Q: How does a nanobody hold a site made mostly of strands and loops, where oily phenylalanine rings lie among charged and hydrogen-bonding side chains?

A: It has to cover the rings while giving the polar groups partners. The structures here, and the binding verdicts drawn from them, are computed rather than measured.

Q: The target is acetolactate synthase from a Nitrososphaerales archaeon, possibly just one domain: MAVTQISVFVENKPGRFAEISTRLERAKVKTLAFCIADAGDFGIIRLVVNRPELATKALKGFAESSIHVIATSITKKFSVSKIAVLLRSKKINIDYAYTSTKPIGGNPTLILRVDDIARTEKALKEKGAKVLVQEDLS

The starting nanobody, numbered sequentially rather than by an antibody scheme, is: QVKLEESGGGLVQAGGSLRLSCAASGSTSSLYSMGWFRQAPGKEREFVADIRSDGDSTYYADSVKGRFTIYRDNYKNTVYLQMNSLKPEDTAVYYCNAIDGKREKLYWGQGTQVTVSS

Modelled complex:
Amino acid sequence: MAVTQISVFVENKPGRFAEISTRLERAKVKTLAFCIADAGDFGIIRLVVNRPELATKALKGFAESSIHVIATSITKKFSVSKIAVLLRSKKINIDYAYTSTKPIGGNPTLILRVDDIARTEKALKEKGAKVLVQEDLS
Amino acid sequence: QVKLEESGGGLVQAGGSLRLSCAASGSTSSLYSMGWFRQAPGKEREFVADIRSDGDSTYYADSVKGRFTIYRDNYKNTVYLQMNSLKPEDTAVYYCNAIDGKREKLYWGQGTQVTVSS
Repeated sequence: MAVTQISVFVENKPGRFAEISTRLERAKVKTLAFCIADAGDFGIIRLVVNRPELATKALKGFAESSIHVIATSITKKFSVSKIAVLLRSKKINIDYAYTSTKPIGGNPTLILRVDDIARTEKALKEKGAKVLVQEDLS
Repeated sequence: QVKLEESGGGLVQAGGSLRLSCAASGSTSSLYSMGWFRQAPGKEREFVADIRSDGDSTYYADSVKGRFTIYRDNYKNTVYLQMNSLKPEDTAVYYCNAIDGKREKLYWGQGTQVTVSS
């Protein structure tokens, strides 16, 4: 199953990320990657977690949604630049990217938001890059 | 673009009922969820309920569970909030919201006033 990103929409005021982080910790959900984006009047906290269904339950009360993202290992053979060049050669646009907070399966992990998950996954796998599935994050 | 139009607010006595409606128009086919938040004077906007477009899963704030019911019409472009057993503490401006998950867009209506008198 493709990797799930949870997007949490928050007002631009102090304490929202602390509240979200605390709720996830209390629910024993591990945050494997995150980033915070400014969307003007609101912020977006993007989360990749080990247990997305449990995270959704723990984050009741926030405006949130889920989408699929690519998670691919960063290695000597597949550095960030080499991944980016590969996707450019396939004309795959990267809307945004961020990295895991710690190694997953021994490697830092690049999280990619793309419009065509299946096509991107195929392009990476054809070159021998490791593409994670949600089950790899449990 | 998504436009949200709320209706159904008003003045009601404690113990009474109201039904709020929120009609969505525009690019609605990719909406992830629709729902309700409320804001009382001098307080932060707080979550009330939402309904997801996939599977019609519903979520409620603890303060309204058992009293409020969220549901949507057969065409899935209008969401309702049935509010029963209303309390003065429910007095607030109620805002409809919608989330387009793929575009990462959050939309708000202009709000409808609910006033519960004792």

In the binder's CDR3 loop, Gly101 grazes target Ser65 and Ile67. Rate G101N: helps, hurts, or neutral?

A: Neutral, by prediction, so the start remains the working design. Asn101 hydrogen-bonds to the target's Ser66 backbone and packs on Ile67. Binder Glu104 loses its contacts with target Gln5 and Phe9, perhaps cancelling the gain.

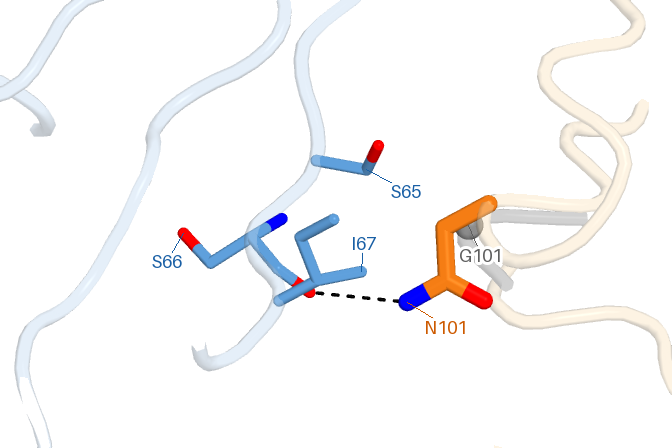
G101N beside Ser65, Ser66 and Ile67, with the old side chain gray, the new one orange and target residues blue. Only one of the repeated predictions is pictured each time, with dashes for its possible hydrogen bonds; the description keeps to bonds found in a majority of the models.

Q: Ile99 in CDR3 rests against target Phe9, Ala63 and Glu64. Could I99L cost the binder some grip?

A: Yes, the predicted grip loosens sharply, and no reliable complex emerges. Leucine branches farther from the backbone, which may fit poorly here. Ile99 stays.

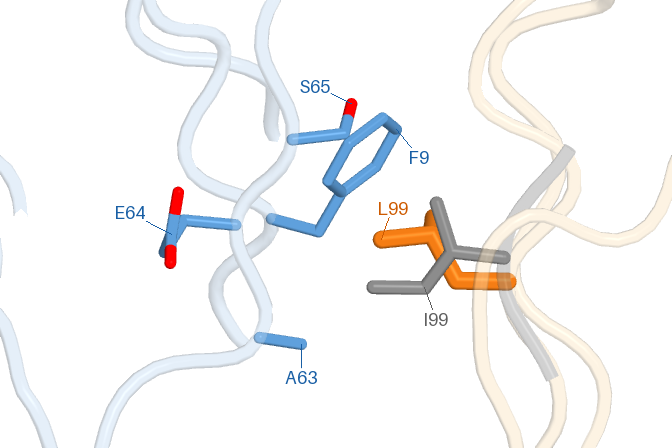
I99L with target Phe9, Ala63, Glu64 and Ser65.

Q: Tyr32 in CDR1 lies against target Glu64 and Ser65. Is a variant combining Y32W and I99V worse than the working design?

A: No, it's predicted to be better, and both edits are kept. Trp32 hydrogen-bonds to the target's Glu64 backbone and covers Ser65 and Ser66, while Val99 touches only Phe9. The broader ring may complement the smaller valine, but their contributions can't be separated.

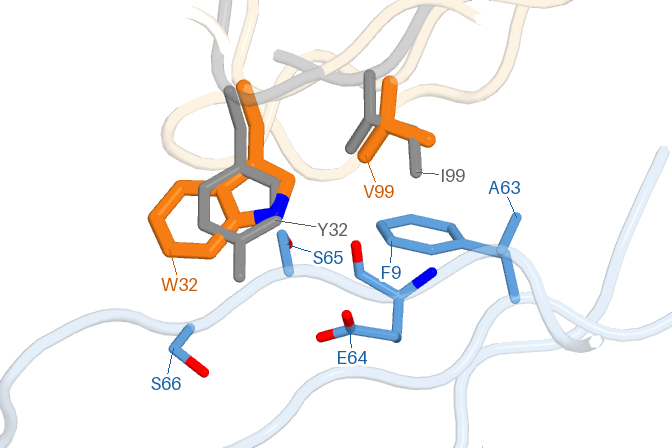
Y32W and I99V with target Phe9 and Ala63 through Ser66.

Q: Ser33 in CDR1 brushes target Glu64, and Leu106 in CDR3 contacts target Phe9 and Phe42. With S33D and L106M, does the variant bind less well?

A: Yes, far less well in the model, with no dependable placement. Asp33 might repel Glu64, or flexible methionine might fit the rings poorly. Both are dropped.

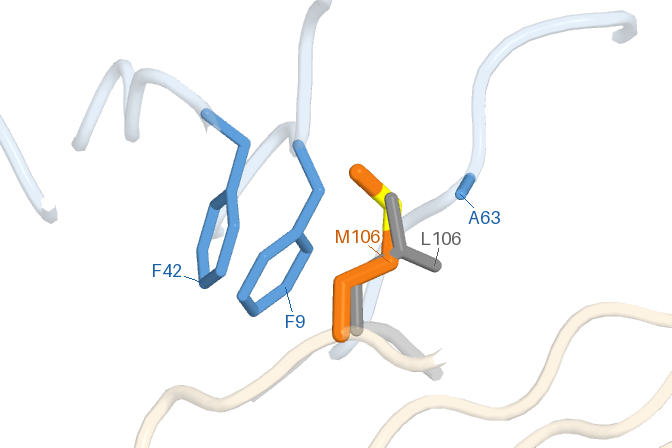
L106M with target Phe9, Phe42 and Ala63.

Q: I'm thinking about V99I with G101E. Val99 touches target Phe9, and Gly101 skims Ser65 and Ile67. Worth it?

A: Probably not; binding is predicted to fall steeply. Ile99 meets target Phe9, Ala63 and Ser65. Glu101 hydrogen-bonds to Ser65, packs on Ile67 and forms a salt bridge with Arg113. But binder Trp32, Lys102 and Glu104 each lose a hydrogen bond, so the added bulk may displace better interactions.

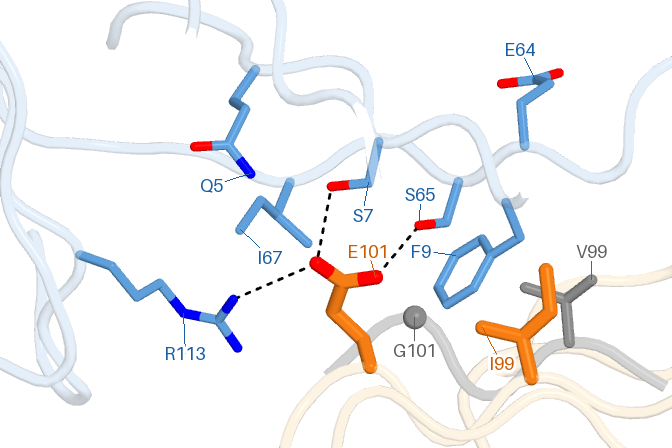
V99I and G101E with target residues including Phe9, Ser65, Ile67 and Arg113.

Q: Trp32 holds target Glu64 through Ser66, while Arg52 in CDR2 currently has no stable partner. If W32F and R52S were made, would binding suffer?

A: Yes, predicted binding suffers badly. Phe32 touches only target Ser65, and Ser52 finds no partner. Phenylalanine's ring cannot donate a hydrogen bond, which may matter, though R52S could share the blame.

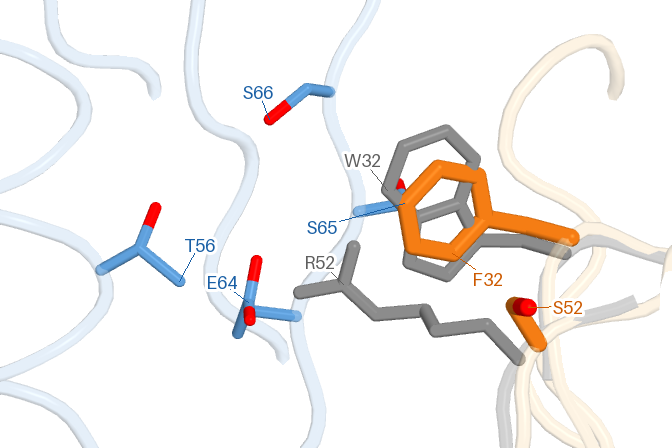
W32F and R52S with target Thr56, Glu64, Ser65 and Ser66.

Q: Glu104 in CDR3 hydrogen-bonds to target Gln5, Ser7 and Tyr96, pairs with Arg46, and packs on Phe9 and Ile44. Trp32 still holds Glu64 through Ser66. Rate W32Y with E104D: helps, hurts, or neutral?

A: Hurts, severely, in the prediction, leaving no trustworthy complex. Aspartate keeps the charge but is one carbon shorter, so it may not reach those partners. This pair alone can't single it out.

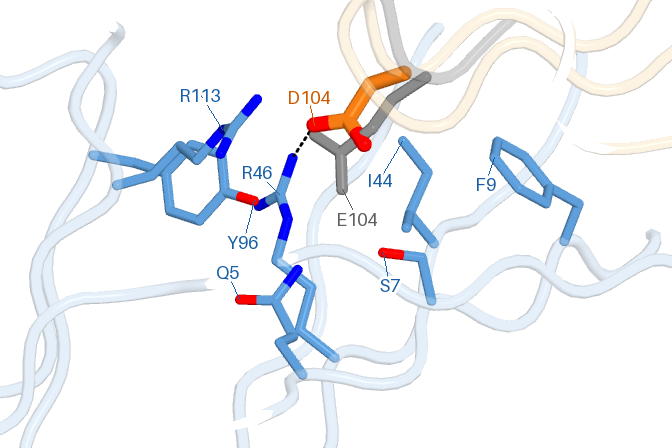
E104D with target residues including Gln5, Ser7, Arg46 and Tyr96.

Q: Leu106 still sits against target Phe9 and Phe42. Could L106P cost some grip?

A: No, the predicted grip tightens, and Pro106 joins the working design. It contacts both rings, and its rigidity may steady CDR3. Elsewhere, binder Phe37 gains contact with target Ala63, and binder Asp50 pairs with Lys60, though it also nears the like-charged Glu64. Binder Glu104 leaves target Ile44.

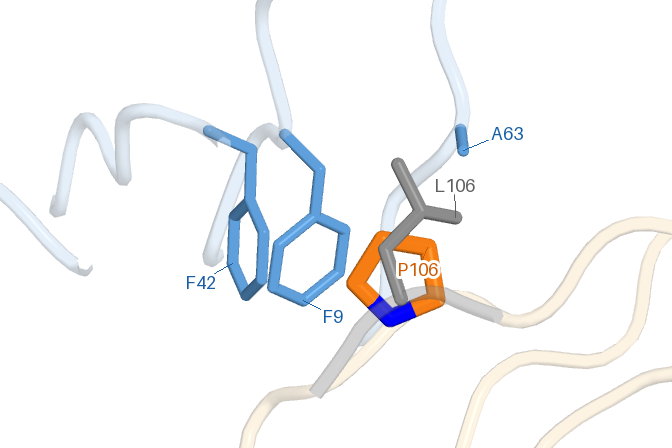
L106P with target Phe9, Phe42 and Ala63.

Q: Asp54 in CDR2 has no lasting target contact. Is the D54E variant worse than the working design?

A: No, they're comparable in the model, so Asp54 stays. Glu54 also finds no partner, and presumably the extra length changes little away from the interface.

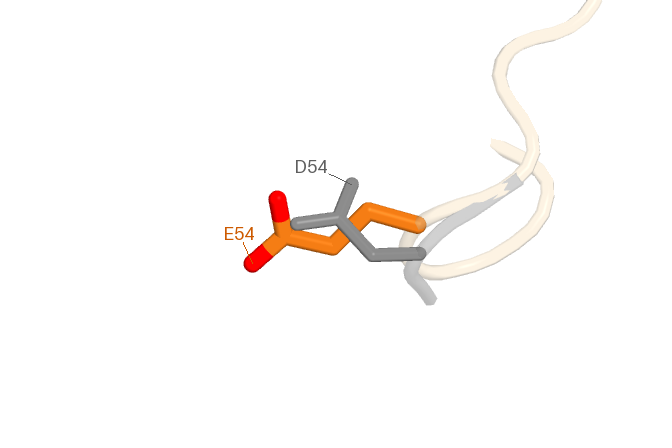
D54E, with no target residue near enough to draw.

Q: Gly101 still only grazes target Ser65 and Ile67. Does the G101T variant bind less well?

A: Yes, it's predicted to bind much less well. Thr101 merely brushes those residues and Arg113, while binder Glu104 stops packing on target Ser7. These small shifts hardly explain the drop. Since asparagine was tolerated, threonine's branching near the backbone may strain the loop.

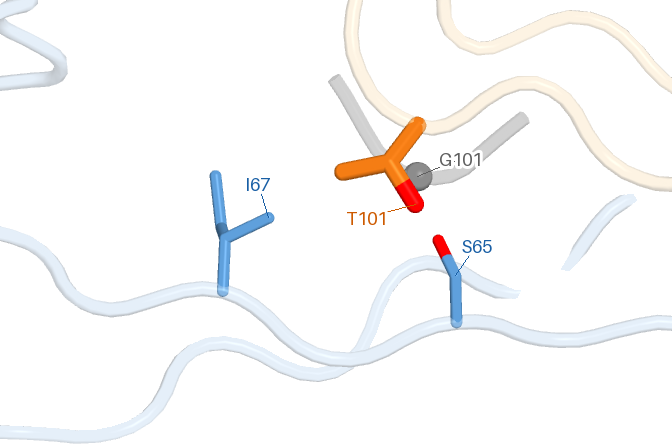
G101T with target Ser65 and Ile67.

Q: I'm considering W32Y with N97M. Trp32 now lies on target Ser65 and Ser66, and Asn97, at the base of CDR3, skims Ala63. Worth it?

A: Not for binding; no change is expected, and neither is adopted. Tyr32 keeps both serine contacts, and Met97 packs on target Ala63. Tyrosine's apparent adequacy points toward E104D as the earlier problem, although the surrounding sequence differs.

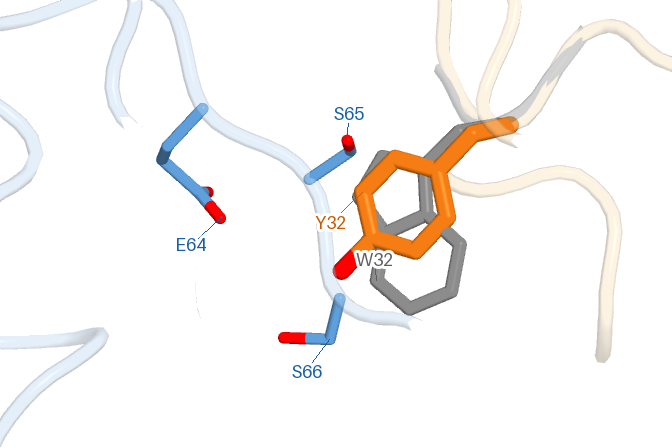
W32Y with target Glu64, Ser65 and Ser66.

Q: Ser33 and Asn97 lightly touch target Glu64 and Ala63, respectively. If S33P and N97T were made, would binding suffer?

A: Yes, modelled binding suffers greatly. Neither new residue keeps steady contact. Binder Trp32 leaves both target serines and binder Glu104 loses its salt bridge to Arg113, despite some new packing elsewhere. Proline may distort CDR1, but Thr97 could contribute.

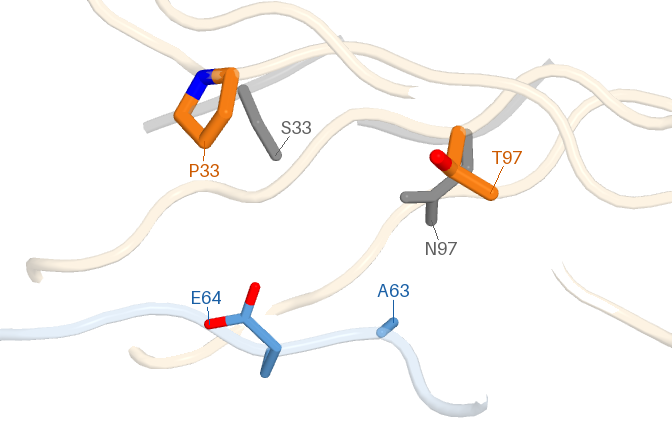
S33P and N97T with target Ala63 and Glu64.

Q: Arg52 now pairs with target Glu64, close to the like-charged Lys60. Glu104 keeps its hydrogen bonds and bridges target Arg46 and Arg113. Rate R52G with E104Y: helps, hurts, or neutral?

A: Hurts heavily, by prediction, with no convincing binding arrangement. Both edits remove salt bridges, and bulky, neutral tyrosine seems a poor match for two arginines.

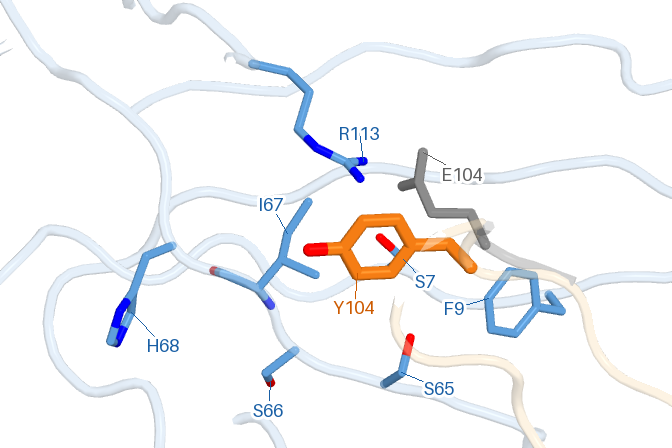
E104Y, with the variant laid onto the earlier design's pose, near target residues including Ser7, Phe9 and Arg113.

Q: Arg52 still bridges to target Glu64, and Val99 touches Phe9. Could R52L with V99L cost some grip?

A: Yes, the predicted grip is far looser. Leu52 has no stable contact, while Leu99 reaches target Phe9, Ala63 and Glu64. The lost salt bridge may matter, and leucine at 99 already fared badly alone, suggesting that shape outweighs extra contact.

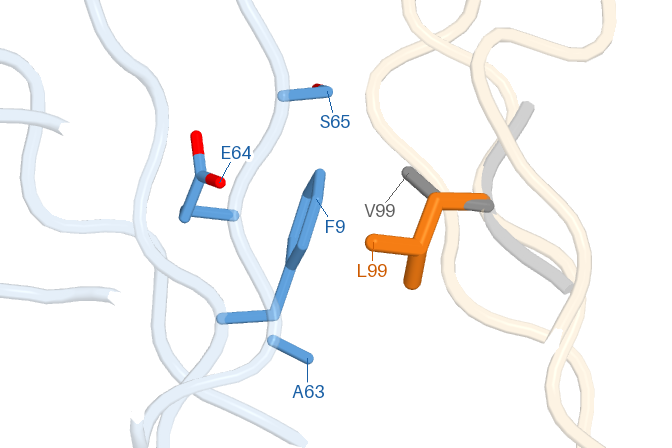
V99L with target Phe9, Ala63, Glu64 and Ser65.

Q: Pro106 rests on target Phe9 and Phe42. Is the P106E variant worse than the working design?

A: Yes, predicted to be far worse, and the binder can't be placed reliably. Glutamate probably pays heavily for burying its charge against those rings, and it lacks proline's rigidity.

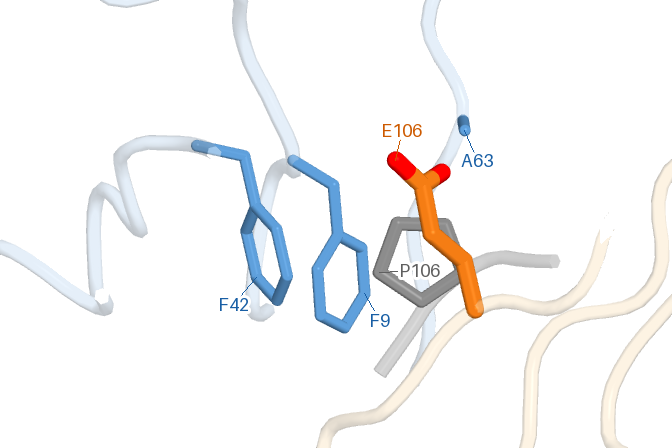
P106E with target Phe9, Phe42 and Ala63.

Q: Ser53 in CDR2 has no steady partner, and Lys105 in CDR3 brushes target Phe9 and Phe42. With S53W and K105Y, does the variant bind less well?

A: No, it's expected to bind better, and both edits are kept. Tyr105 packs on target Phe42, and binder Arg45 gains a salt bridge to target Glu11. Trp53 makes no steady contact, so ring-on-ring packing is the likelier explanation, though neither edit is tested alone.

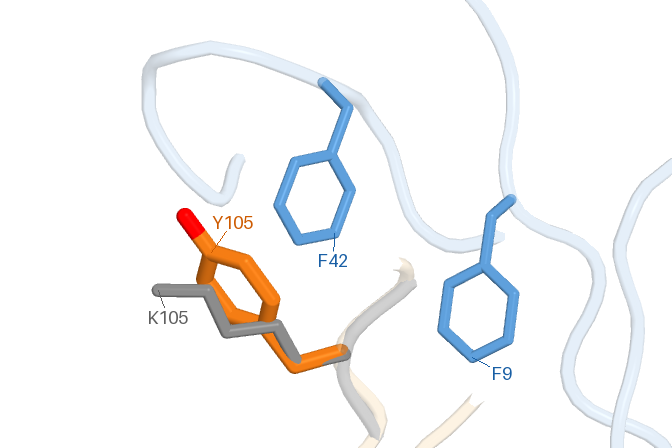
K105Y with target Phe9 and Phe42.

Q: Which design is best overall?

A: That last one, carrying Y32W, S53W, I99V, K105Y and L106P. It's predicted to bind far better than the start, with a confidently modelled interface: QVKLEESGGGLVQAGGSLRLSCAASGSTSSLWSMGWFRQAPGKEREFVADIRWDGDSTYYADSVKGRFTIYRDNYKNTVYLQMNSLKPEDTAVYYCNAVDGKREYPYWGQGTQVTVSS

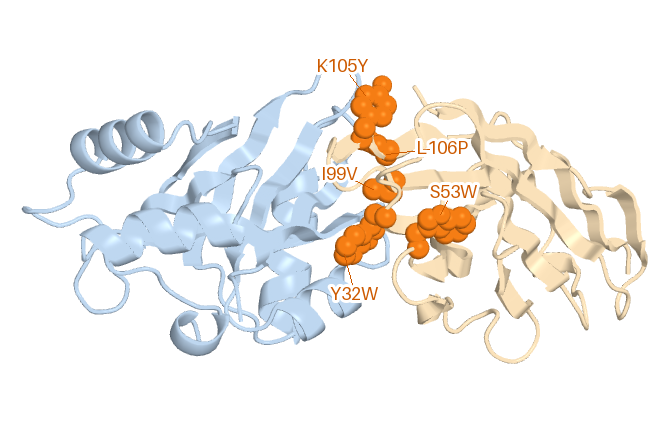
The final complex, with the target pale blue, the binder pale orange and the changed side chains as orange spheres.

Q: So what does this target want from a binder?

A: The predictions favor a full-length glutamate at binder position 104, reaching target Gln5, Ser7, Tyr96, Arg46 and Arg113. They favor covering target Phe9 and Phe42 with compact Val99 and Pro106 and aromatic Tyr105. Tryptophan, or perhaps tyrosine, at binder position 32 suits target Ser65 and Ser66.

Around that core, binder Phe37 and Trp108 cover target Ala63, Phe47 and Tyr59 flank Lys60, and the Lys102 backbone bonds to Arg113. Binder Glu44, Arg45 and Asp50 pair with target Arg16, Glu11 and Lys60.

The predictions argue against leucine at binder position 99, threonine at 101 and glutamate at 106. Replacing binder Ser33, Arg52 or Glu104 also looks risky, though each is changed only alongside another edit.